# Mutations in a nanobody designed against a guanylyltransferase

The target was D-glycero-alpha-D-manno-heptose 1-phosphate guanylyltransferase from Bacteroidota.

Target sequence: MKECIILAGGLGTRLREVVSDVPKVMAEVAGKPFLSYLLDWCTIQSFDRVILSVGYLSEIIVEWVQSNKYSFEIQFVKEEEPLGTGGAIKLAMNFAKSEKAIIINGDTFFNVDIDRLYTFHSQRGAKISLALKPMVNFDRYGSVLLDQKDRITAFKEKQFCESGLINGGIYLIDKTIFTSASFSEKFSFEKEILEAGISELPIYGNIQDTYFIDIGIPEDYRKANVDFQRFHDL

Starting nanobody, numbered sequentially: EVQLVESGGGQVETGGSLRLSCQASGSISSIYAIAWFRQRPGKEREFVATILFPDGSITYGSSVKGRFTISRDNAKSTVYLQMNSLKPEDTAVYYCYAAATTPNSWGQGTQVTVSS

Folding the sequences together gives this model.
Amino acid sequence: MKECIILAGGLGTRLREVVSDVPKVMAEVAGKPFLSYLLDWCTIQSFDRVILSVGYLSEIIVEWVQSNKYSFEIQFVKEEEPLGTGGAIKLAMNFAKSEKAIIINGDTFFNVDIDRLYTFHSQRGAKISLALKPMVNFDRYGSVLLDQKDRITAFKEKQFCESGLINGGIYLIDKTIFTSASFSEKFSFEKEILEAGISELPIYGNIQDTYFIDIGIPEDYRKANVDFQRFHDL
Amino acid sequence: EVQLVESGGGQVETGGSLRLSCQASGSISSIYAIAWFRQRPGKEREFVATILFPDGSITYGSSVKGRFTISRDNAKSTVYLQMNSLKPEDTAVYYCYAAATTPNSWGQGTQVTVSS
Repeated sequence: MKECIILAGGLGTRLREVVSDVPKVMAEVAGKPFLSYLLDWCTIQSFDRVILSVGYLSEIIVEWVQSNKYSFEIQFVKEEEPLGTGGAIKLAMNFAKSEKAIIINGDTFFNVDIDRLYTFHSQRGAKISLALKPMVNFDRYGSVLLDQKDRITAFKEKQFCESGLINGGIYLIDKTIFTSASFSEKFSFEKEILEAGISELPIYGNIQDTYFIDIGIPEDYRKANVDFQRFHDL
Repeated sequence: EVQLVESGGGQVETGGSLRLSCQASGSISSIYAIAWFRQRPGKEREFVATILFPDGSITYGSSVKGRFTISRDNAKSTVYLQMNSLKPEDTAVYYCYAAATTPNSWGQGTQVTVSS
């Protein structure tokens, strides 16, 4: 069974300069909410269940999703307060029926081959696998370093890089990472699990050089509005 | 509203080839991805291939990789699935799916039967 958790609870202050007061996943891209592209991707990747982690203005998300039909089961999980990325993932993971689930951020579309990510995860004995995007001439992301077996060895701070690997915002996570340690209700997945666990947990990076767009960045938001109207232009 | 019409299905012997077509009409400028799925007898629908239009990237299901090729002809508003080295396990109804900025669409399906 393939399950996907979509982190749909954030508004993101960077995007508010170009989009009205709605959840980030509901920002309009080419005439549809961005969430629709993520759910279409879930259809293409053949997920069996999708868990939507929702928060502020969740009614907008629920109403829109319920007016549409998808081939997979959809479950909503509401954050009553902002829990951070770690708290949101932990809460949503309680509703997963599988031993592991895919996590995606609500502000990025990254065309990851999910079956390849599952195979990679199993072959490495990973507890966490990140999909990594190769990028050039970037300054908005920290780079991710790997050893020769694709184990993640460092998360670098944001700086200009001529080339490197970035965290693409898609993870495959084993449920057990939340049962083996005590976490507060509110915490950062990136800081308290990825960075803090870098030497202890089997965390691997799977390089996938596919389409990537981050609508949390205004320039990318404008680009996405062009990109998703492309049948004729291709 | 996007409409999809599959064609090119039929019977073929093991080792043979077929080319399926998915012709799109209606609001075709709204389509940003085309995928092929199949449903084998007594099985759930499974992913076969997709082309994502923003960057032209293509993904194949593991059971068909190396044997099937997805391509497009924009002038005809058509996406093709070239199926080579066919096996009895490829016997299925093949569906075209369009992810679009209007409502998503499924075709009616085309039967492929591979005889031993």

Every structure and effect on binding reported here was computed, not measured.

Trial 1. The mutation p.Phe53Trp weakened predicted binding relative to the starting design. In the binder's CDR2, Phe53 had rested against target Phe231 and Leu234. Tryptophan kept Phe231, hydrogen-bonded to its backbone and reached Arg230, but left Leu234. The new contacts apparently did not make up for the altered hydrophobic fit.

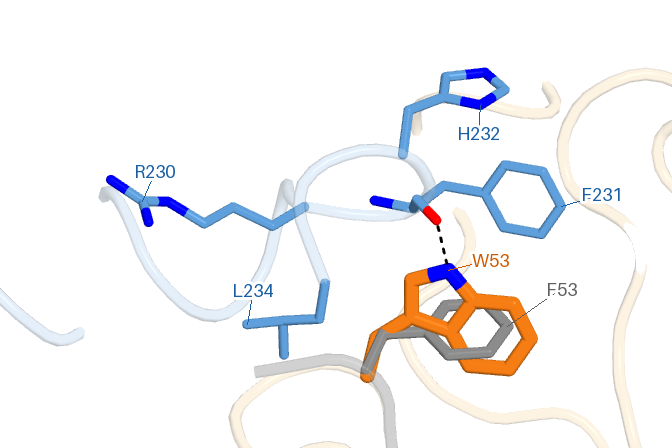
The p.Phe53Trp site, with the old side chain in gray, the new one in orange, and target Arg230, Phe231, His232 and Leu234 in blue. The close-ups each come from a single predicted structure, whose polar contacts are dashed; a bond that most other predictions lack is treated as absent in the text.

Trial 2. The calculation disfavored p.Ser30Gly/p.Phe53Pro. CDR1 position 30 lost a marginal contact with target Phe228, and Pro53 retained target Phe231 but not Leu234. Elsewhere, binder Leu52 lost target Tyr211, and binder Phe37 and Tyr97 lost target Ile44, with Phe37 shifting to target Thr43. Reduced nonpolar packing was a plausible cause.

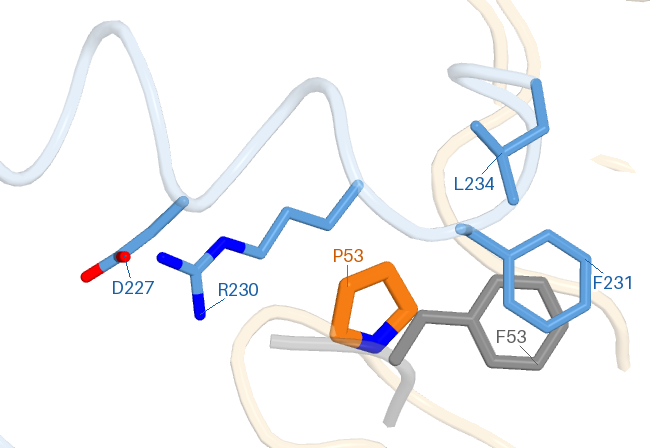
The p.Phe53Pro site with target Asp227, Arg230, Phe231 and Leu234.

Trial 3. With p.Phe53Ile/p.Thr102Asp, the nanobody was far less likely to bind, by the model. The pair removed the aromatic ring beside target Phe231 and placed a charge in CDR3, where threonine had grazed target Lys32. No reliable complex was predicted, leaving the cause unresolved.

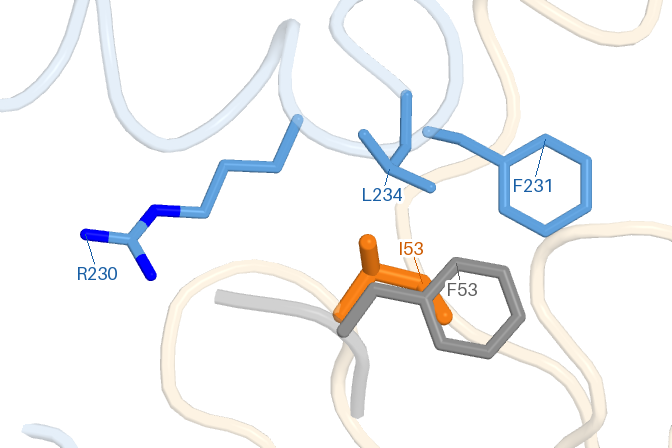
The p.Phe53Ile site with target Arg230, Phe231 and Leu234.

Trial 4. The pair p.Asp55Trp/p.Asn104Leu gave a large predicted loss. Asp55 in CDR2 had hydrogen-bonded to the backbone of target Tyr211, and Asn104 in CDR3 to target Asp40. Hydrophobic replacements probably suited these polar roles poorly, although the variant could not be placed with confidence.

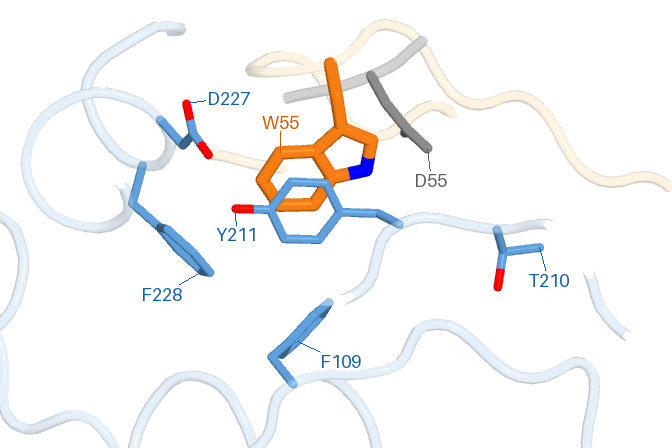
The p.Asp55Trp site with target Thr210, Tyr211 and Asp227.

Trial 5. With p.Ile34Val/p.Asn104Ser, predicted binding was stronger, and this variant became the best design so far. CDR1 position 34 had no stable target contact before or after. Ser104 preserved the hydrogen bond to target Asp40, and binder Tyr97 gained one to the same residue. The shorter serine may have let both hydroxyls approach the carboxylate, but its effect was not separated from that of Val34.

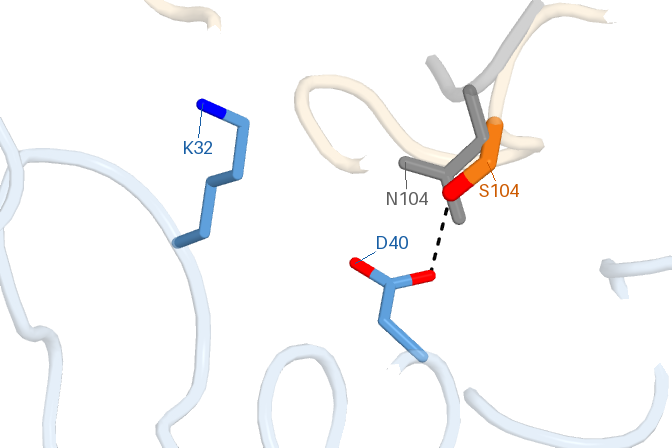
The p.Asn104Ser site with target Lys32 and Asp40.

Trial 6. The mutation p.Tyr97Ser was strongly disfavored by the calculation, compared with the best design so far. Tyr97 in CDR3 had both bonded to target Asp40 and lain against Thr43 and Ile44 on the same helix. Serine offered a hydroxyl but presumably lacked the ring's reach and surface. Its binding arrangement was uncertain.

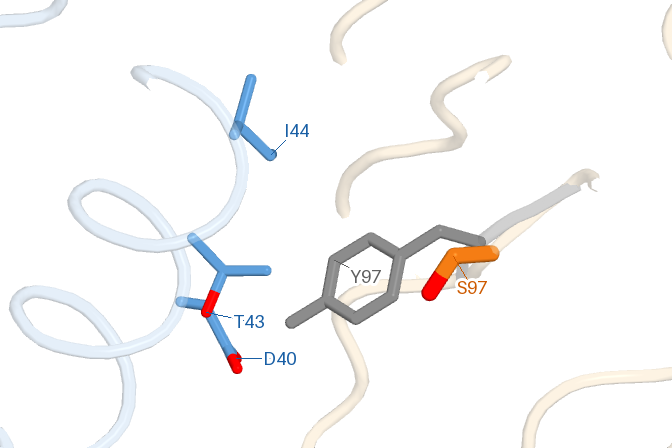
The p.Tyr97Ser variant laid onto the earlier design's pose, with target Asp40, Thr43 and Ile44.

Trial 7. For p.Pro103Gly/p.Ser104Asn, predicted binding was weaker. CDR3 position 103 made no consistent target contact in either form, and Asn104 still bonded to target Asp40. The contacts did not explain the loss, though glycine may have loosened the loop.

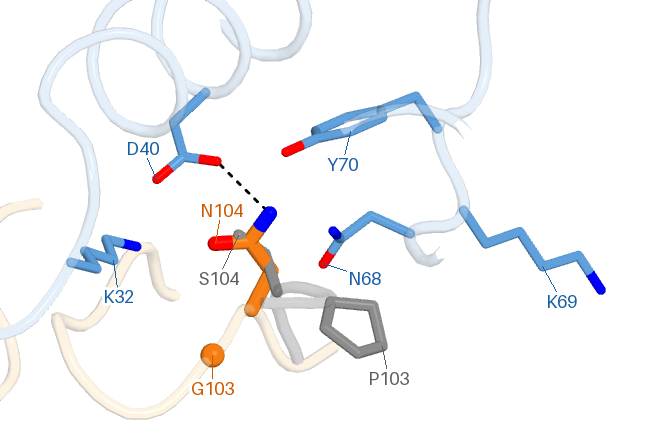
The p.Pro103Gly/p.Ser104Asn sites with target residues including Lys32 and Asp40.

Trial 8. The pair p.Ile31Thr/p.Ser57Met produced a predicted loss. Both residues at CDR1 position 31 only brushed target Phe231. In CDR2, methionine traded serine's hydrogen bond to target Asn111 for packing against target Thr210, possibly a poor exchange at this polar spot.

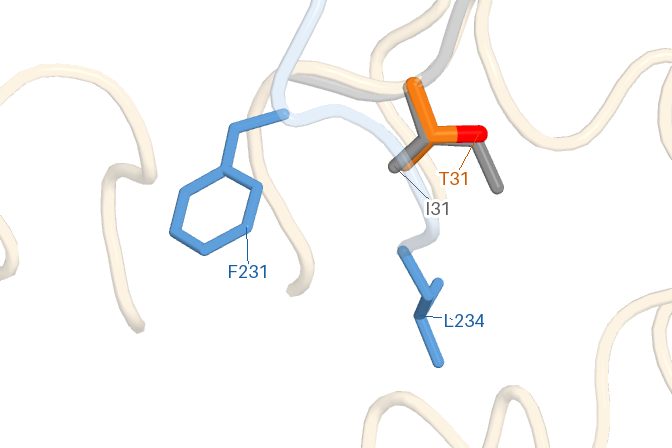
The p.Ile31Thr site with target Phe231 and Leu234.

Trial 9. With p.Thr101Tyr, predicted binding was much weaker. Thr101 in CDR3 had lightly touched target Lys32, whereas tyrosine lay against both Gly31 and Lys32. The added contact brought no benefit and offered no clear explanation for the loss.

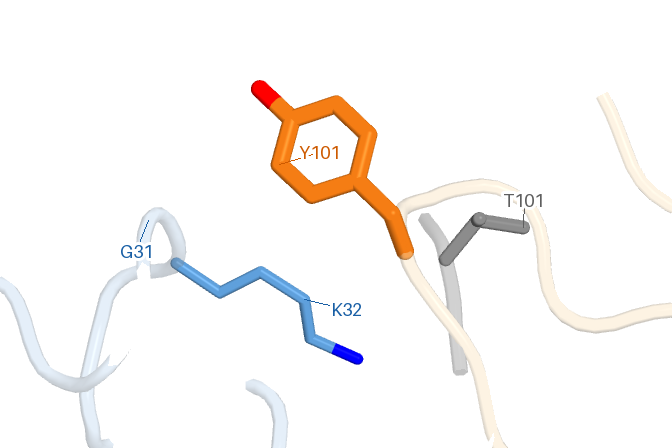
The p.Thr101Tyr site with target Gly31 and Lys32.

Trial 10. The mutation p.Ala99Trp left the nanobody far less likely to bind, by the model. The methyl group of Ala99 in CDR3 had sat against target Asp40. No dependable pose emerged with tryptophan, suggesting too little room for an indole beside the helix.

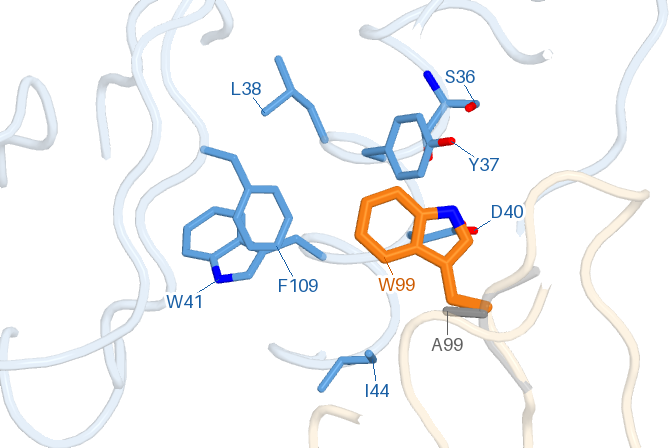
The p.Ala99Trp variant laid onto the earlier design's pose, with target Tyr37, Asp40, Trp41 and Ile44.

Trial 11. The mutation p.Leu52Ser caused a large predicted loss. Leu52 in CDR2 had contacted target Phe109, Asn111 and Tyr211, while serine made only a hydrogen bond to Asn111. That bond apparently could not replace nonpolar coverage of the two aromatic rings.

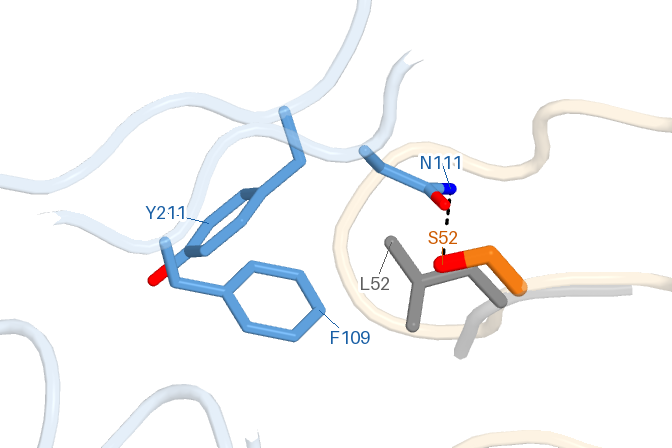
The p.Leu52Ser site with target Phe109, Asn111 and Tyr211.

Trial 12. The pair p.Ile28Val/p.Val34Ile was favored by the calculation and was carried forward with Ser104. In CDR1, Val28 settled against target Phe231, which isoleucine had only skimmed in the preceding design, while binder Phe53 lost target Leu234. The restored Ile34 made no stable target contact. Closer packing at position 28 may have helped, but an indirect effect of Ile34 was also possible.

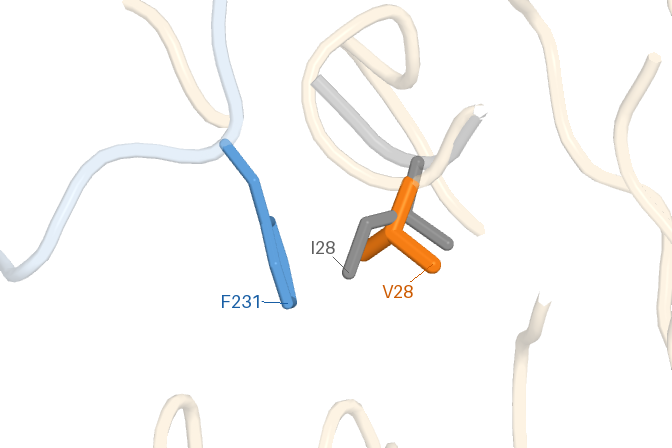
The p.Ile28Val site with target Phe231.

Trial 13. With p.Thr102Ser/p.Ser104Asn, predicted binding weakened. Binder position 102 stayed in marginal contact with target Lys32, and Asn104 kept the bond to target Asp40. However, binder Tyr97 lost its own bond to Asp40, and binder Ala35 and Trp106 parted from target Ile44 and Thr43, respectively. This suggested a poorer fit along the helix.

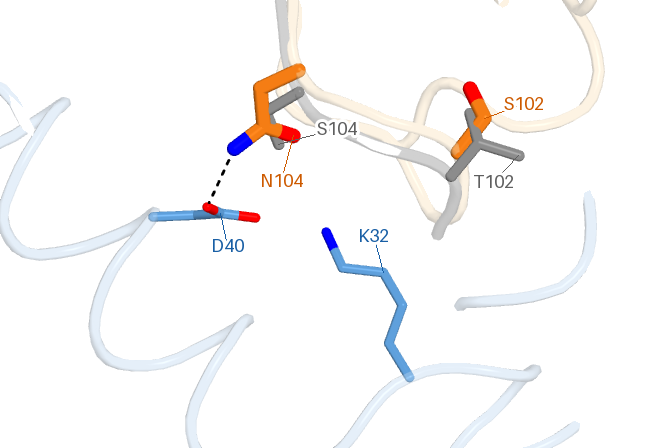
The p.Thr102Ser/p.Ser104Asn sites with target Lys32 and Asp40.

Trial 14. The mutation p.Leu52Phe gave a predicted gain and joined the best design so far. Phenylalanine retained target Phe109 and Tyr211 and exchanged Asn111 for Phe228. Engaging a third aromatic ring probably outweighed that lost contact and the one between binder Thr59 and target Asp113.

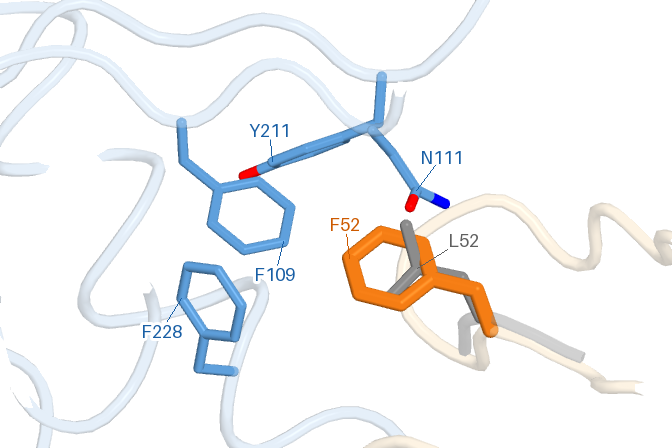
The p.Leu52Phe site with target Phe109, Asn111, Tyr211 and Phe228.

Trial 15. For p.Phe52Leu/p.Ile58Leu, predicted binding was far weaker. Leu52 touched target Asn111 and Tyr211 but gave up Phe109 and Phe228, consistent with a preference for a larger hydrophobic group here. CDR2 position 58 had no stable target contact in either form, though it may have contributed indirectly.

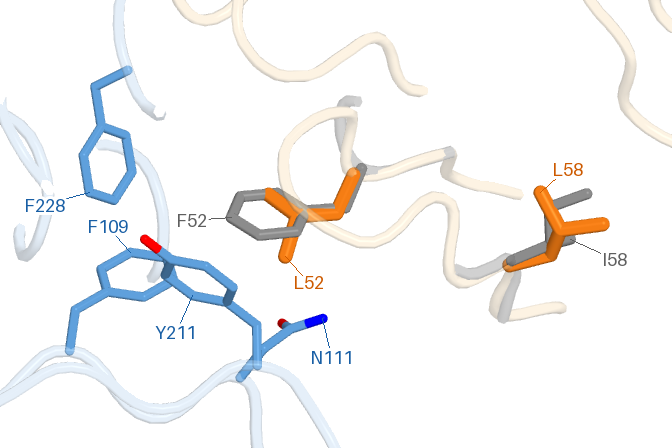
The p.Phe52Leu/p.Ile58Leu sites with target Phe109, Asn111, Tyr211 and Phe228.

Trial 16. The pair p.Pro54Val/p.Ala99Thr left predicted binding essentially unchanged and was not retained. Val54 in CDR2 matched proline's contacts with target Tyr211, Asp227 and Phe228. Thr99 kept target Asp40 and added Ile44, but binder Tyr32 and Ala35 lost their respective packing against those residues. These changes may have offset one another.

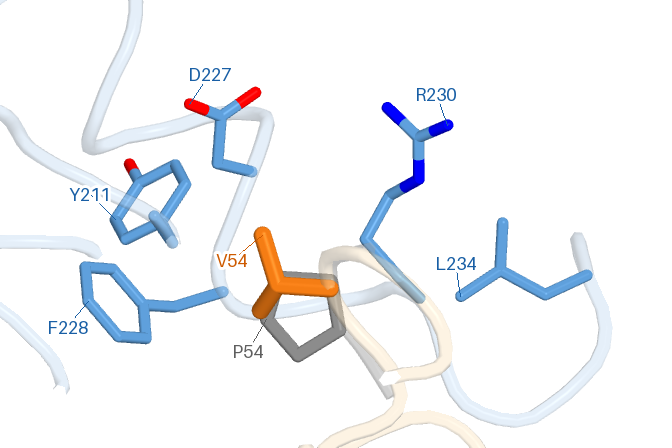
The p.Pro54Val site with target Tyr211, Asp227 and Phe228.

Trial 17. The mutation p.Tyr97Lys was heavily disfavored by the calculation. Although lysine could in principle pair with target Asp40, it kept none of tyrosine's contacts with Asp40, Thr43 or Ile44. Binder Ser104 also lost its bond to Asp40. Complementary charge was apparently no substitute for the ring and its hydroxyl.

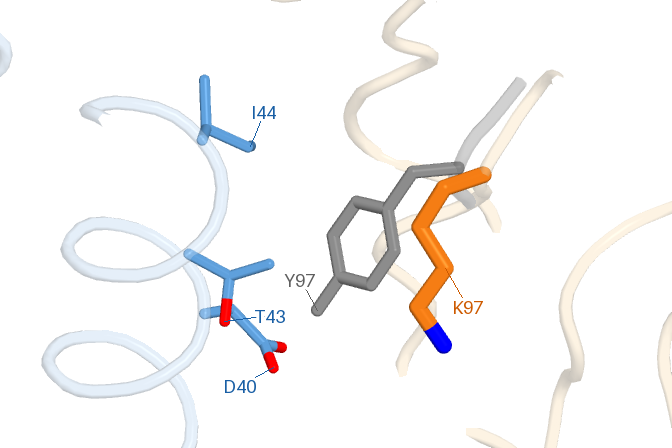
The p.Tyr97Lys site with target Asp40, Thr43 and Ile44.

The best design overall came from trial 14 and differed from the start by p.Ile28Val/p.Leu52Phe/p.Asn104Ser. Its predicted binding was far stronger than that of the starting nanobody, and its interface was modelled with confidence.

Final sequence: EVQLVESGGGQVETGGSLRLSCQASGSVSSIYAIAWFRQRPGKEREFVATIFFPDGSITYGSSVKGRFTISRDNAKSTVYLQMNSLKPEDTAVYYCYAAATTPSSWGQGTQVTVSS

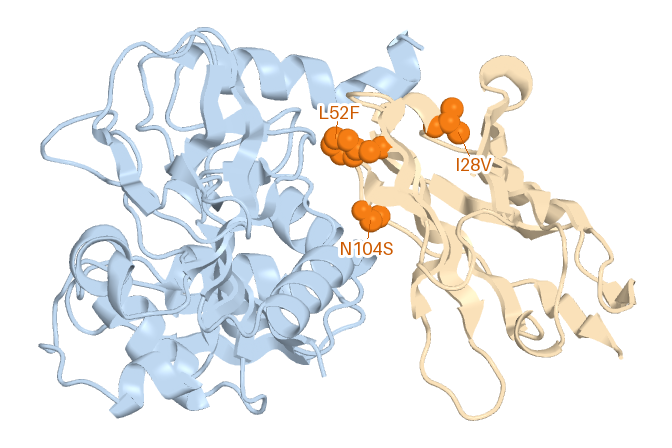
The final complex, with the target in pale blue, the binder in pale orange and the side chains that differ from the start as orange spheres.

Taken together, the predictions favored a binder that engaged two target regions. On the helix bearing target Asp40, Thr43 and Ile44, they favored tyrosine at binder position 97 for both packing and hydrogen bonding, a small residue at 99, and a short hydrogen-bond donor at 104, although serine there was never tested alone. Binder Tyr32 also bonded to Asp40, while Ala35, Phe37, Phe47 and Thr50 of the binder surrounded target Ile44.

On the aromatic surface of target Phe109, Tyr211, Phe228 and Phe231, the predictions favored phenylalanine at binder positions 52 and 53, with a compact nonpolar residue at 54 and, less certainly, valine at 28. They disfavored serine at 52, serine or lysine at 97, tryptophan at 53 or 99, and tyrosine at 101. Paired mutations also argued, more tentatively, against replacing the hydrogen-bonding residues at 55, 57 and 104 with hydrophobic ones.